# Recognizing a helical surface on a TerB family protein

An exposed phenylalanine stands among small, mostly nonpolar side chains on a helix of the target, a TerB family tellurite resistance protein from Zooshikella. A 76-residue minibinder meets this surface with two strands, a helix and a long loop. All complexes described here are modeled, and the binding outcomes are predicted from them, not measured.

Target sequence: MNTTTHDYIKLATYAVNIFASDGKLNANEFDQLMTIALRDGVVDDDEKRVLTNILNKVRIEEISDELQAKIAQVRDKYSF

Starting binder: GPEEEERLRRVRVRVRVIAAGEVETLNMFLTPRQIRRLMERITFAVNRTQVTVEGMAWIFTPFGVTVVPESEAALQ

Predicted complex (target, then binder):
Amino acid sequence: MNTTTHDYIKLATYAVNIFASDGKLNANEFDQLMTIALRDGVVDDDEKRVLTNILNKVRIEEISDELQAKIAQVRDKYSF
Amino acid sequence: GPEEEERLRRVRVRVRVIAAGEVETLNMFLTPRQIRRLMERITFAVNRTQVTVEGMAWIFTPFGVTVVPESEAALQ
């Protein structure tokens, strides 16, 4: 029985809520994405792919400079 | 007025996220504007995402989007 890494499908599922709302990523939503991704303590390759796709779909110009810096720091730390 | 009420009317939307033999299902009630925003941003990072609205299903894959009646989009 393979319980495929639930984290990446849960990430994609959580993103549906973001996209249905206003598509503008806020700090709480980003924190929740990372909480889901780090449930096992690591960010695996499937989660990196999903996170990258989510971040490519949000409007970068609609994200505060502070949140953009936090996102960049986290992406560097976990290599995605 | 009645026109404003119709624009704010929430429609039942079912979203199924399908990857690696797993299915996650969301049932949402969204306005027409929210549905458009969702459709514009749906990620293709998983094998398949299905969005069902009023009996029609939009099937999103890495290869594109197909629209079929919900009965033809049922998971096999």

Each trial mutates the running best binder, initially this starting design.

## Trial 1: Ala20Asn + Arg41Tyr

Ala20Asn + Arg41Tyr sends computed binding sharply down. In the binder's loops, Ala20 grazes target Tyr8, while Arg41 rests on target Phe19, near the like-charged Arg59. The variant cannot be placed reliably, so its contacts offer no explanation.

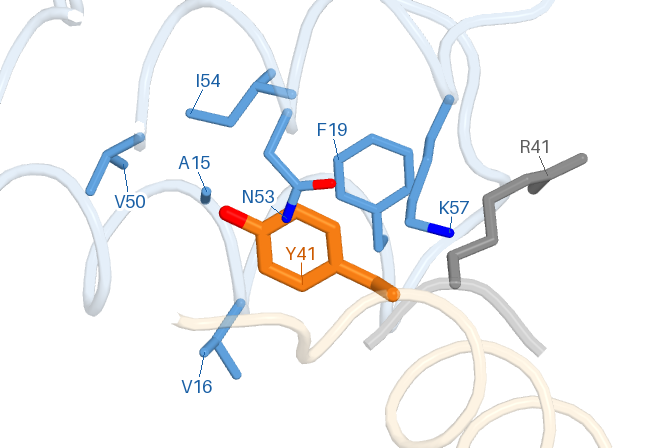
Arg41Tyr near target Phe19 and Lys57, with the old side chain gray, the new one orange and target residues blue. These views use one predicted model apiece and draw its polar contacts as dashes; the description keeps to bonds found in a majority of the models.

## Trial 2: Arg41Tyr + Thr43Ile

Predicted affinity is far lower with Arg41Tyr + Thr43Ile. The original Thr43 only brushes target Asn53 and Lys57, and no dependable pose emerges after mutation. Suspicion falls on the recurring tyrosine, though it is not tested alone.

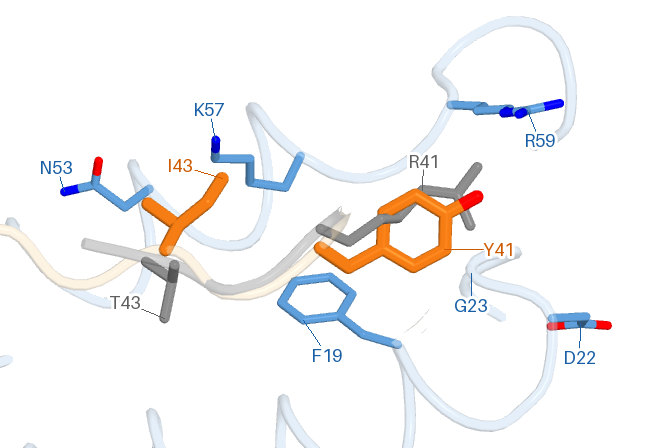
Arg41Tyr + Thr43Ile laid onto the earlier pose, beside target Phe19, Asn53 and Lys57.

## Trial 3: Gln34Arg + Arg41Glu

Gln34Arg + Arg41Glu is expected to hurt badly. The binder's helical Gln34 scarcely reaches target Ala20. Glutamate at 41 could in principle relieve repulsion from target Arg59, but the model finds no convincing complex, suggesting that this position involves more than charge.

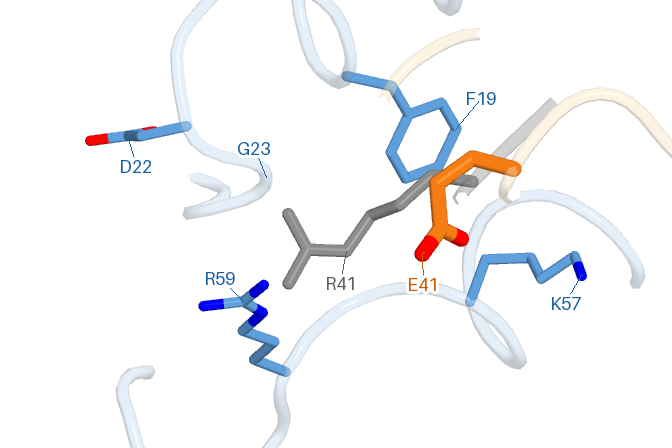
Arg41Glu with target Phe19, Asp22, Lys57 and Arg59.

## Trial 4: Val17Ile + Asn47Ile

With Val17Ile + Asn47Ile, computed binding goes up. On the first strand, position 17 shifts from target Ile9 and Thr13 to Ala12 and Thr13. In the long loop, Asn47 has no steady partner, whereas Ile47 lies against target Tyr8. Extra nonpolar burial at either position may explain the gain. Both mutations enter the running best.

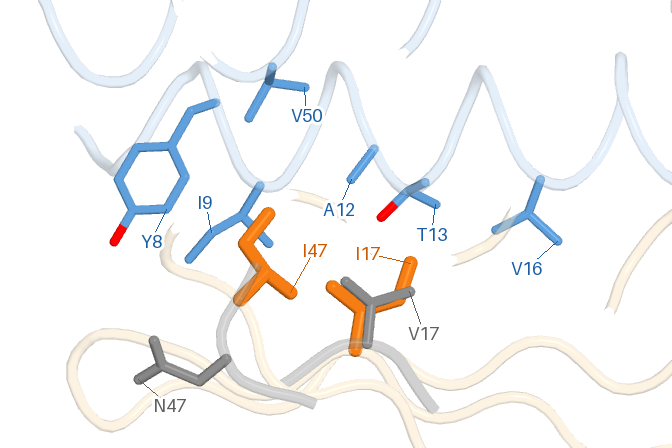
Val17Ile + Asn47Ile with target Tyr8, Ile9, Ala12 and Thr13.

## Trial 5: Leu26Gln + Thr43Met

Leu26Gln + Thr43Met leaves predicted affinity about level and is not kept. On the second strand, Gln26 trades leucine's packing against target Thr13 and Val16 for hydrogen bonds to Asn17 and the Thr13 backbone, perhaps an even exchange. Position 43 bonds to target Lys57 through its own backbone, which methionine also supplies.

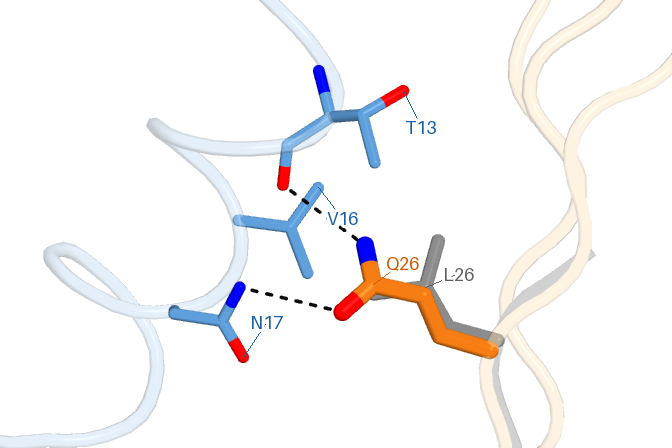
Leu26Gln beside target Thr13, Val16 and Asn17.

## Trial 6: Val15Leu + Arg41Trp

Computed binding drops steeply with Val15Leu + Arg41Trp. In the running best, Val15 touches target Val16, and Arg41 lies against target Phe19 and Lys57, also hydrogen-bonding with the latter. Bulkier replacements might crowd these sites, but their placement is too uncertain to tell.

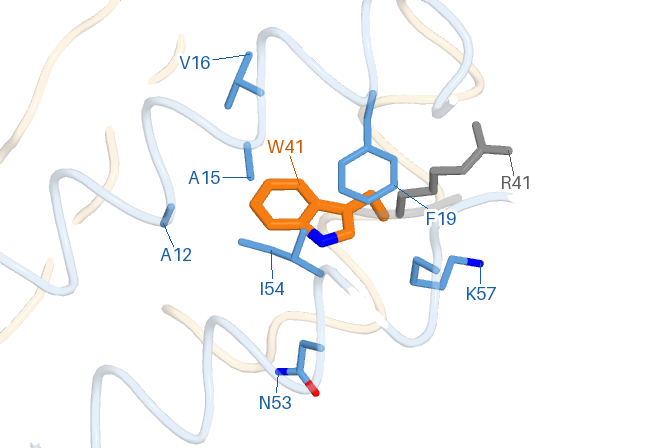
Arg41Trp among target Val16, Phe19, Ile54 and Lys57.

## Trial 7: Met28Ser + Ile47Val

Met28Ser + Ile47Val gives much lower predicted affinity. Met28 covers target Val16 and Ala20, and Ile47 meets target Tyr8. Both mutations remove nonpolar surface, a plausible cause, although there is no trustworthy new pose to examine.

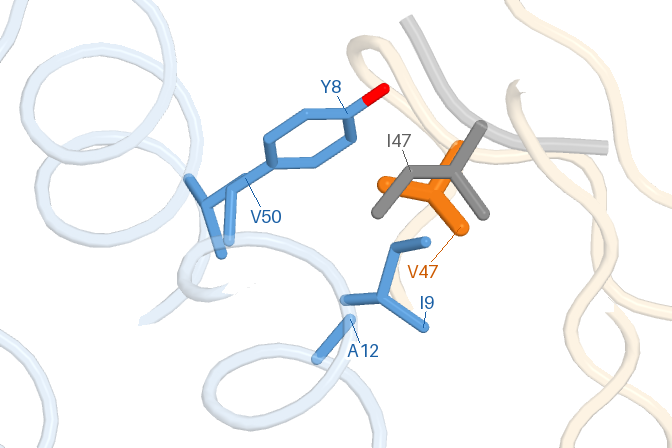
Ile47Val near target Tyr8, Ile9 and Val50.

## Trial 8: Ala19Leu + Arg41Val

Ala19Leu + Arg41Val is expected to hurt greatly. The binder's small Ala19 fits against target Tyr8 and Ile9, where leucine may lack room, and valine lacks arginine's reach along target Phe19 and Lys57. With the variant's position unresolved, either could be responsible.

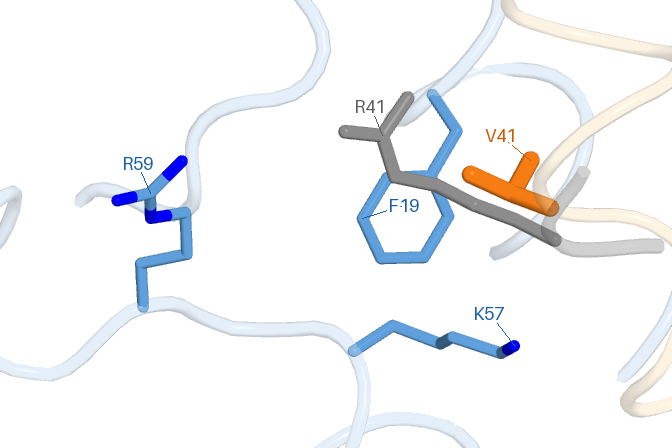
Arg41Val with target Phe19, Lys57 and Arg59.

## Trial 9: Ala20Gln + Leu38Ser

Ala20Gln + Leu38Ser takes computed binding far down. Gln20 replaces alanine's contact with target His6 by hydrogen bonds to His6 and Tyr8, and binder Arg41 gains a salt bridge to target Glu62. However, Ser38 loses leucine's packing against target Val16 and only skims Phe19 and Ala20. The new polar contacts apparently cannot repay the lost hydrophobic cover.

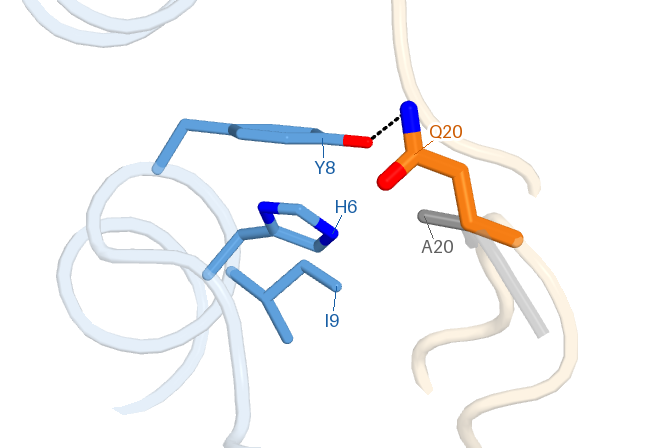
Ala20Gln beside target His6, Tyr8 and Ile9.

## Trial 10: Leu26Ile + Arg37Lys

Predicted affinity hardly moves with Leu26Ile + Arg37Lys, so the running best stands. Isoleucine preserves leucine's contacts with target Thr13 and Val16. Arg37 sits near the positive target Arg59, while Lys37 lightly touches target Phe19. Both swaps conserve chemical character, which fits the outcome.

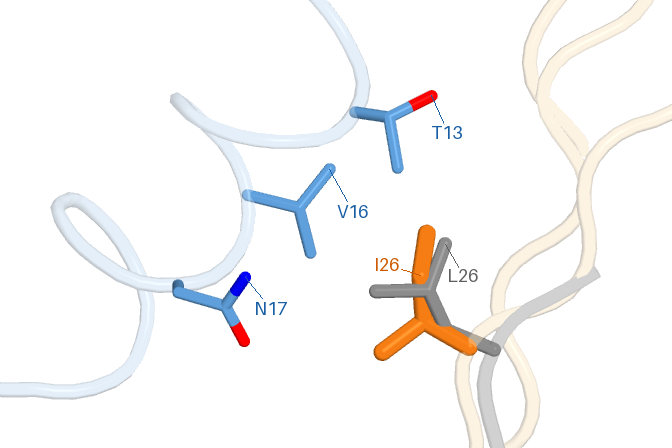
Leu26Ile with target Thr13, Val16 and Asn17.

## Trial 11: Ala45Pro + Ala74Glu

Ala45Pro + Ala74Glu is expected to help, and both are carried forward. Ala45 touches target Arg49 and bonds through its backbone to target Asn53. Pro45 nestles against target Arg49, Val50 and Asn53, while the backbone of binder Thr43 picks up a bond to that asparagine. Proline's ring may add packing and stiffen the loop. Glu74 makes no lasting target contact, though its contribution cannot be separated.

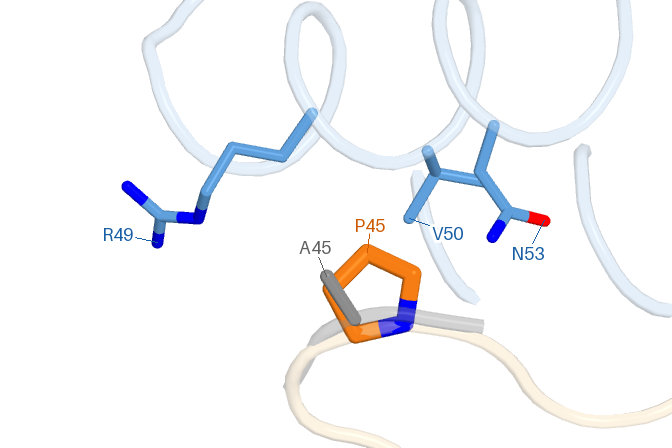
Ala45Pro with target Arg49, Val50 and Asn53.

## Trial 12: Ile17Met + Arg41Phe

For Ile17Met + Arg41Phe, predicted affinity is far lower. Met17 adds target Ile9 and Val16 to isoleucine's contacts, and Phe41 retains arginine's contacts with target Phe19 and Lys57, so the mutated sites do not explain the fall. Losses elsewhere may: binder Glu22 leaves target Ile9, binder Phe44 leaves target Phe19, and binder Thr43 loses its bond to target Asn53.

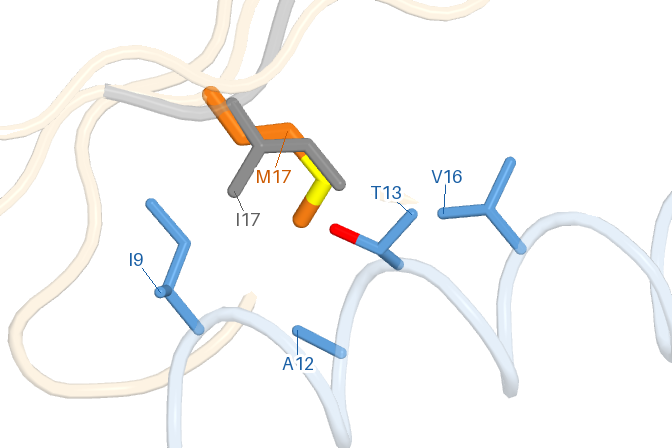
Ile17Met among target Ile9, Ala12, Thr13 and Val16.

## Trial 13: Ala20Gln + Ile42Asp

Computed binding plunges with Ala20Gln + Ile42Asp. Binder Ala20 makes only glancing contact with target Tyr8, but Ile42 sits on target Val16. No reliable pose results. Stripping water from a carboxylate beside valine would probably be costly, although Gln20 also appears in an earlier large loss.

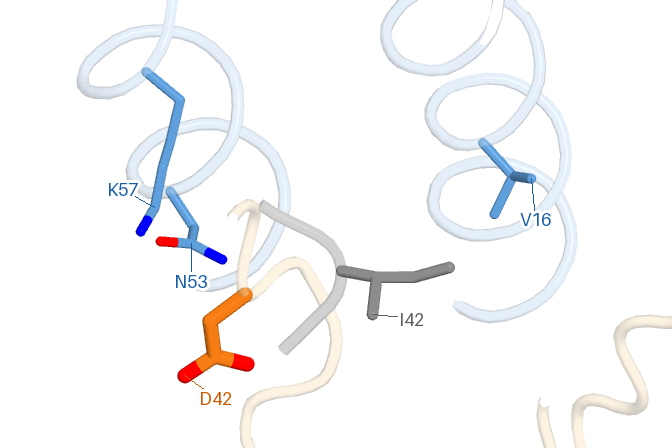
Ile42Asp near target Val16, Asn53 and Lys57.

## Trial 14: Thr43Asn + Val46Phe

Thr43Asn + Val46Phe leaves computed binding essentially unchanged and is not adopted. Asn43 keeps the backbone bond to target Lys57 but not that to Asn53. Position 46 moves from target Tyr8 to Arg49, and binder Pro45 slips off target Val50. The new aromatic contact may offset these losses.

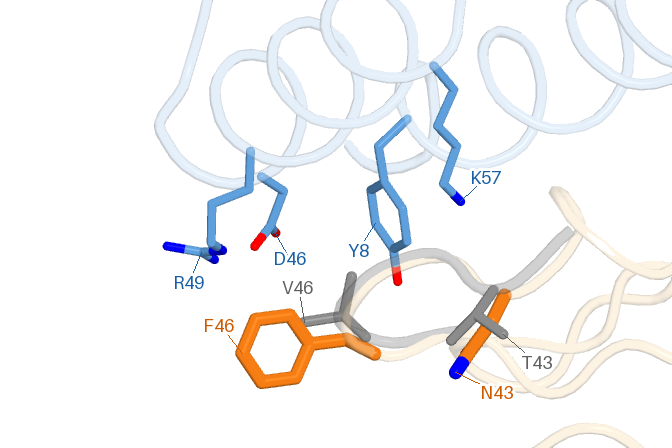
Thr43Asn + Val46Phe with target Tyr8, Arg49 and Lys57.

## Trial 15: Phe44Leu + Pro45Tyr

Phe44Leu + Pro45Tyr lowers predicted affinity. Phe44 lies against target Ala12, Ala15 and Phe19, whereas Leu44 merely grazes target Asn53. Tyr45 partly takes its place, contacting target Ala12, Phe19 and Asn53 and bonding to the Ala12 backbone, but abandons proline's contacts with Arg49 and Val50. Binder Leu38 and Ile42 both lose target Val16, suggesting a costly rearrangement.

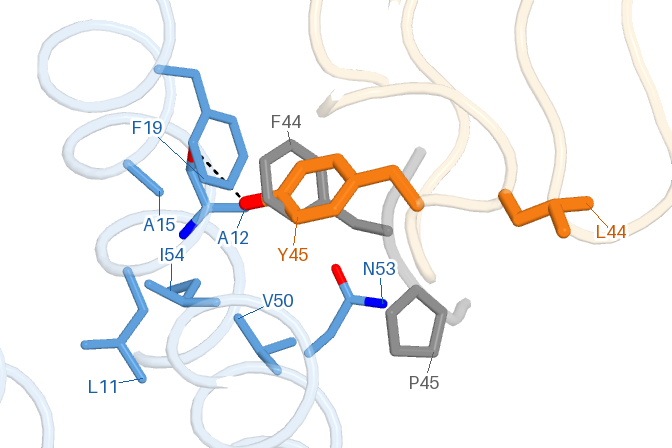
Phe44Leu + Pro45Tyr, with the old binder laid onto the new pose, near target Ala12, Phe19 and Asn53.

## Trial 16: Glu40Pro + Val46Asn

Predicted affinity is higher with Glu40Pro + Val46Asn, which becomes the running best. Position 40 has no steady target contact before or after. Asn46 exchanges valine's packing against target Tyr8 for faint contacts with target Tyr8, Asp46 and Arg49. The benefit may be indirect, through loop shape: binder Phe44 now also reaches target Val16 and Ile54, although binder Thr43 loses its bond to target Asn53.

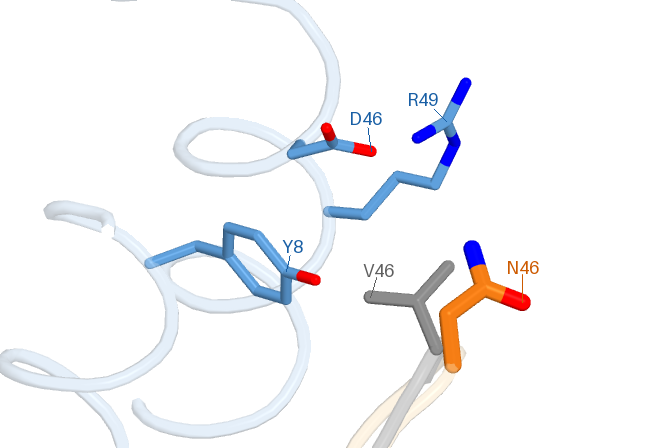
Val46Asn beside target Tyr8, Asp46 and Arg49.

## Trial 17: Glu22Ala + Leu26Met

Computed binding goes down with Glu22Ala + Leu26Met. Glu22 leans on target Ile9, which alanine hardly reaches. Met26 keeps leucine's contacts with target Thr13 and Val16, and binder Met28 gains that valine too. Lost packing at 22 or methionine's greater flexibility could account for the decline.

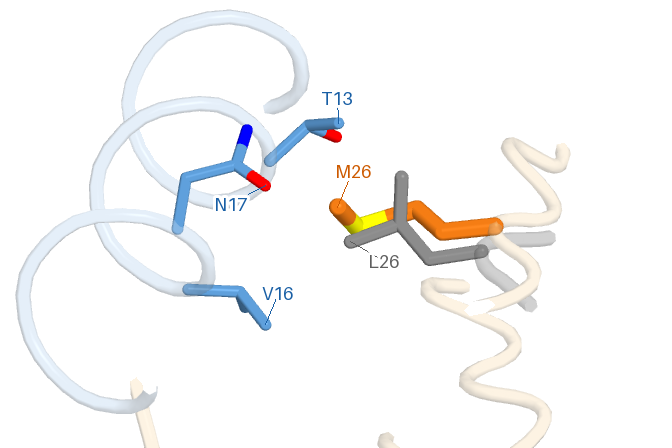
Leu26Met with target Thr13, Val16 and Asn17.

## The resulting binder

The best design is that of trial 16, carrying Val17Ile + Glu40Pro + Ala45Pro + Val46Asn + Asn47Ile + Ala74Glu. Its predicted affinity is far higher than the starting binder's, and its interface is modeled with confidence.

Final sequence: GPEEEERLRRVRVRVRIIAAGEVETLNMFLTPRQIRRLMPRITFPNIRTQVTVEGMAWIFTPFGVTVVPESEAELQ

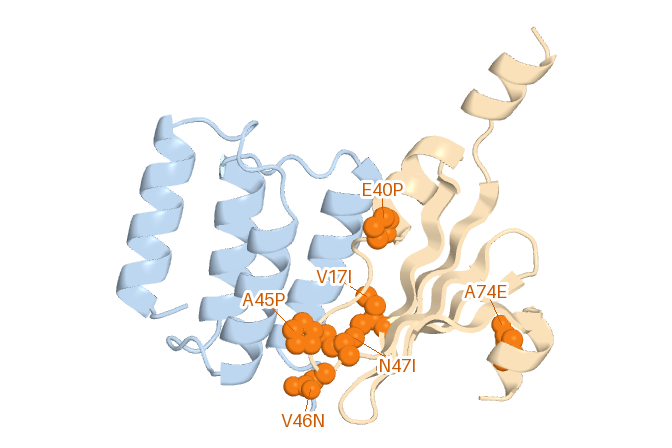
The whole final complex, with the target pale blue, the binder pale orange and side chains that differ from the start as orange spheres.

## What this target wants

The predictions favor nonpolar cover along the target helix from Tyr8 to Ala20. The binder's strands supply it through Val15, Ile17, a small Ala19 and Met28. Binder Leu38 and Ile42 cover target Val16, while the aromatic Phe44 reaches among target Ala12, Ala15, Val16, Phe19 and Ile54. Further along the loop, the favored designs place Pro45 against target Arg49, Val50 and Asn53, and Ile47 against target Tyr8.

Arginine is preferred at binder position 41, beside target Phe19 and Lys57: every variant replacing it has far lower predicted affinity, although each carries a second mutation. Positions 26 and 43 are more permissive, the former accepting isoleucine or glutamine and the latter bonding through its backbone.

Because the mutations come in pairs, individual preferences remain inferences. The predictions argue against small polar or charged residues at binder positions 28, 38 and 42, extra bulk at 15 and 19, and removing the ring at 44. They also caution against accepting new hydrogen bonds at the rim in exchange for hydrophobic packing at the center.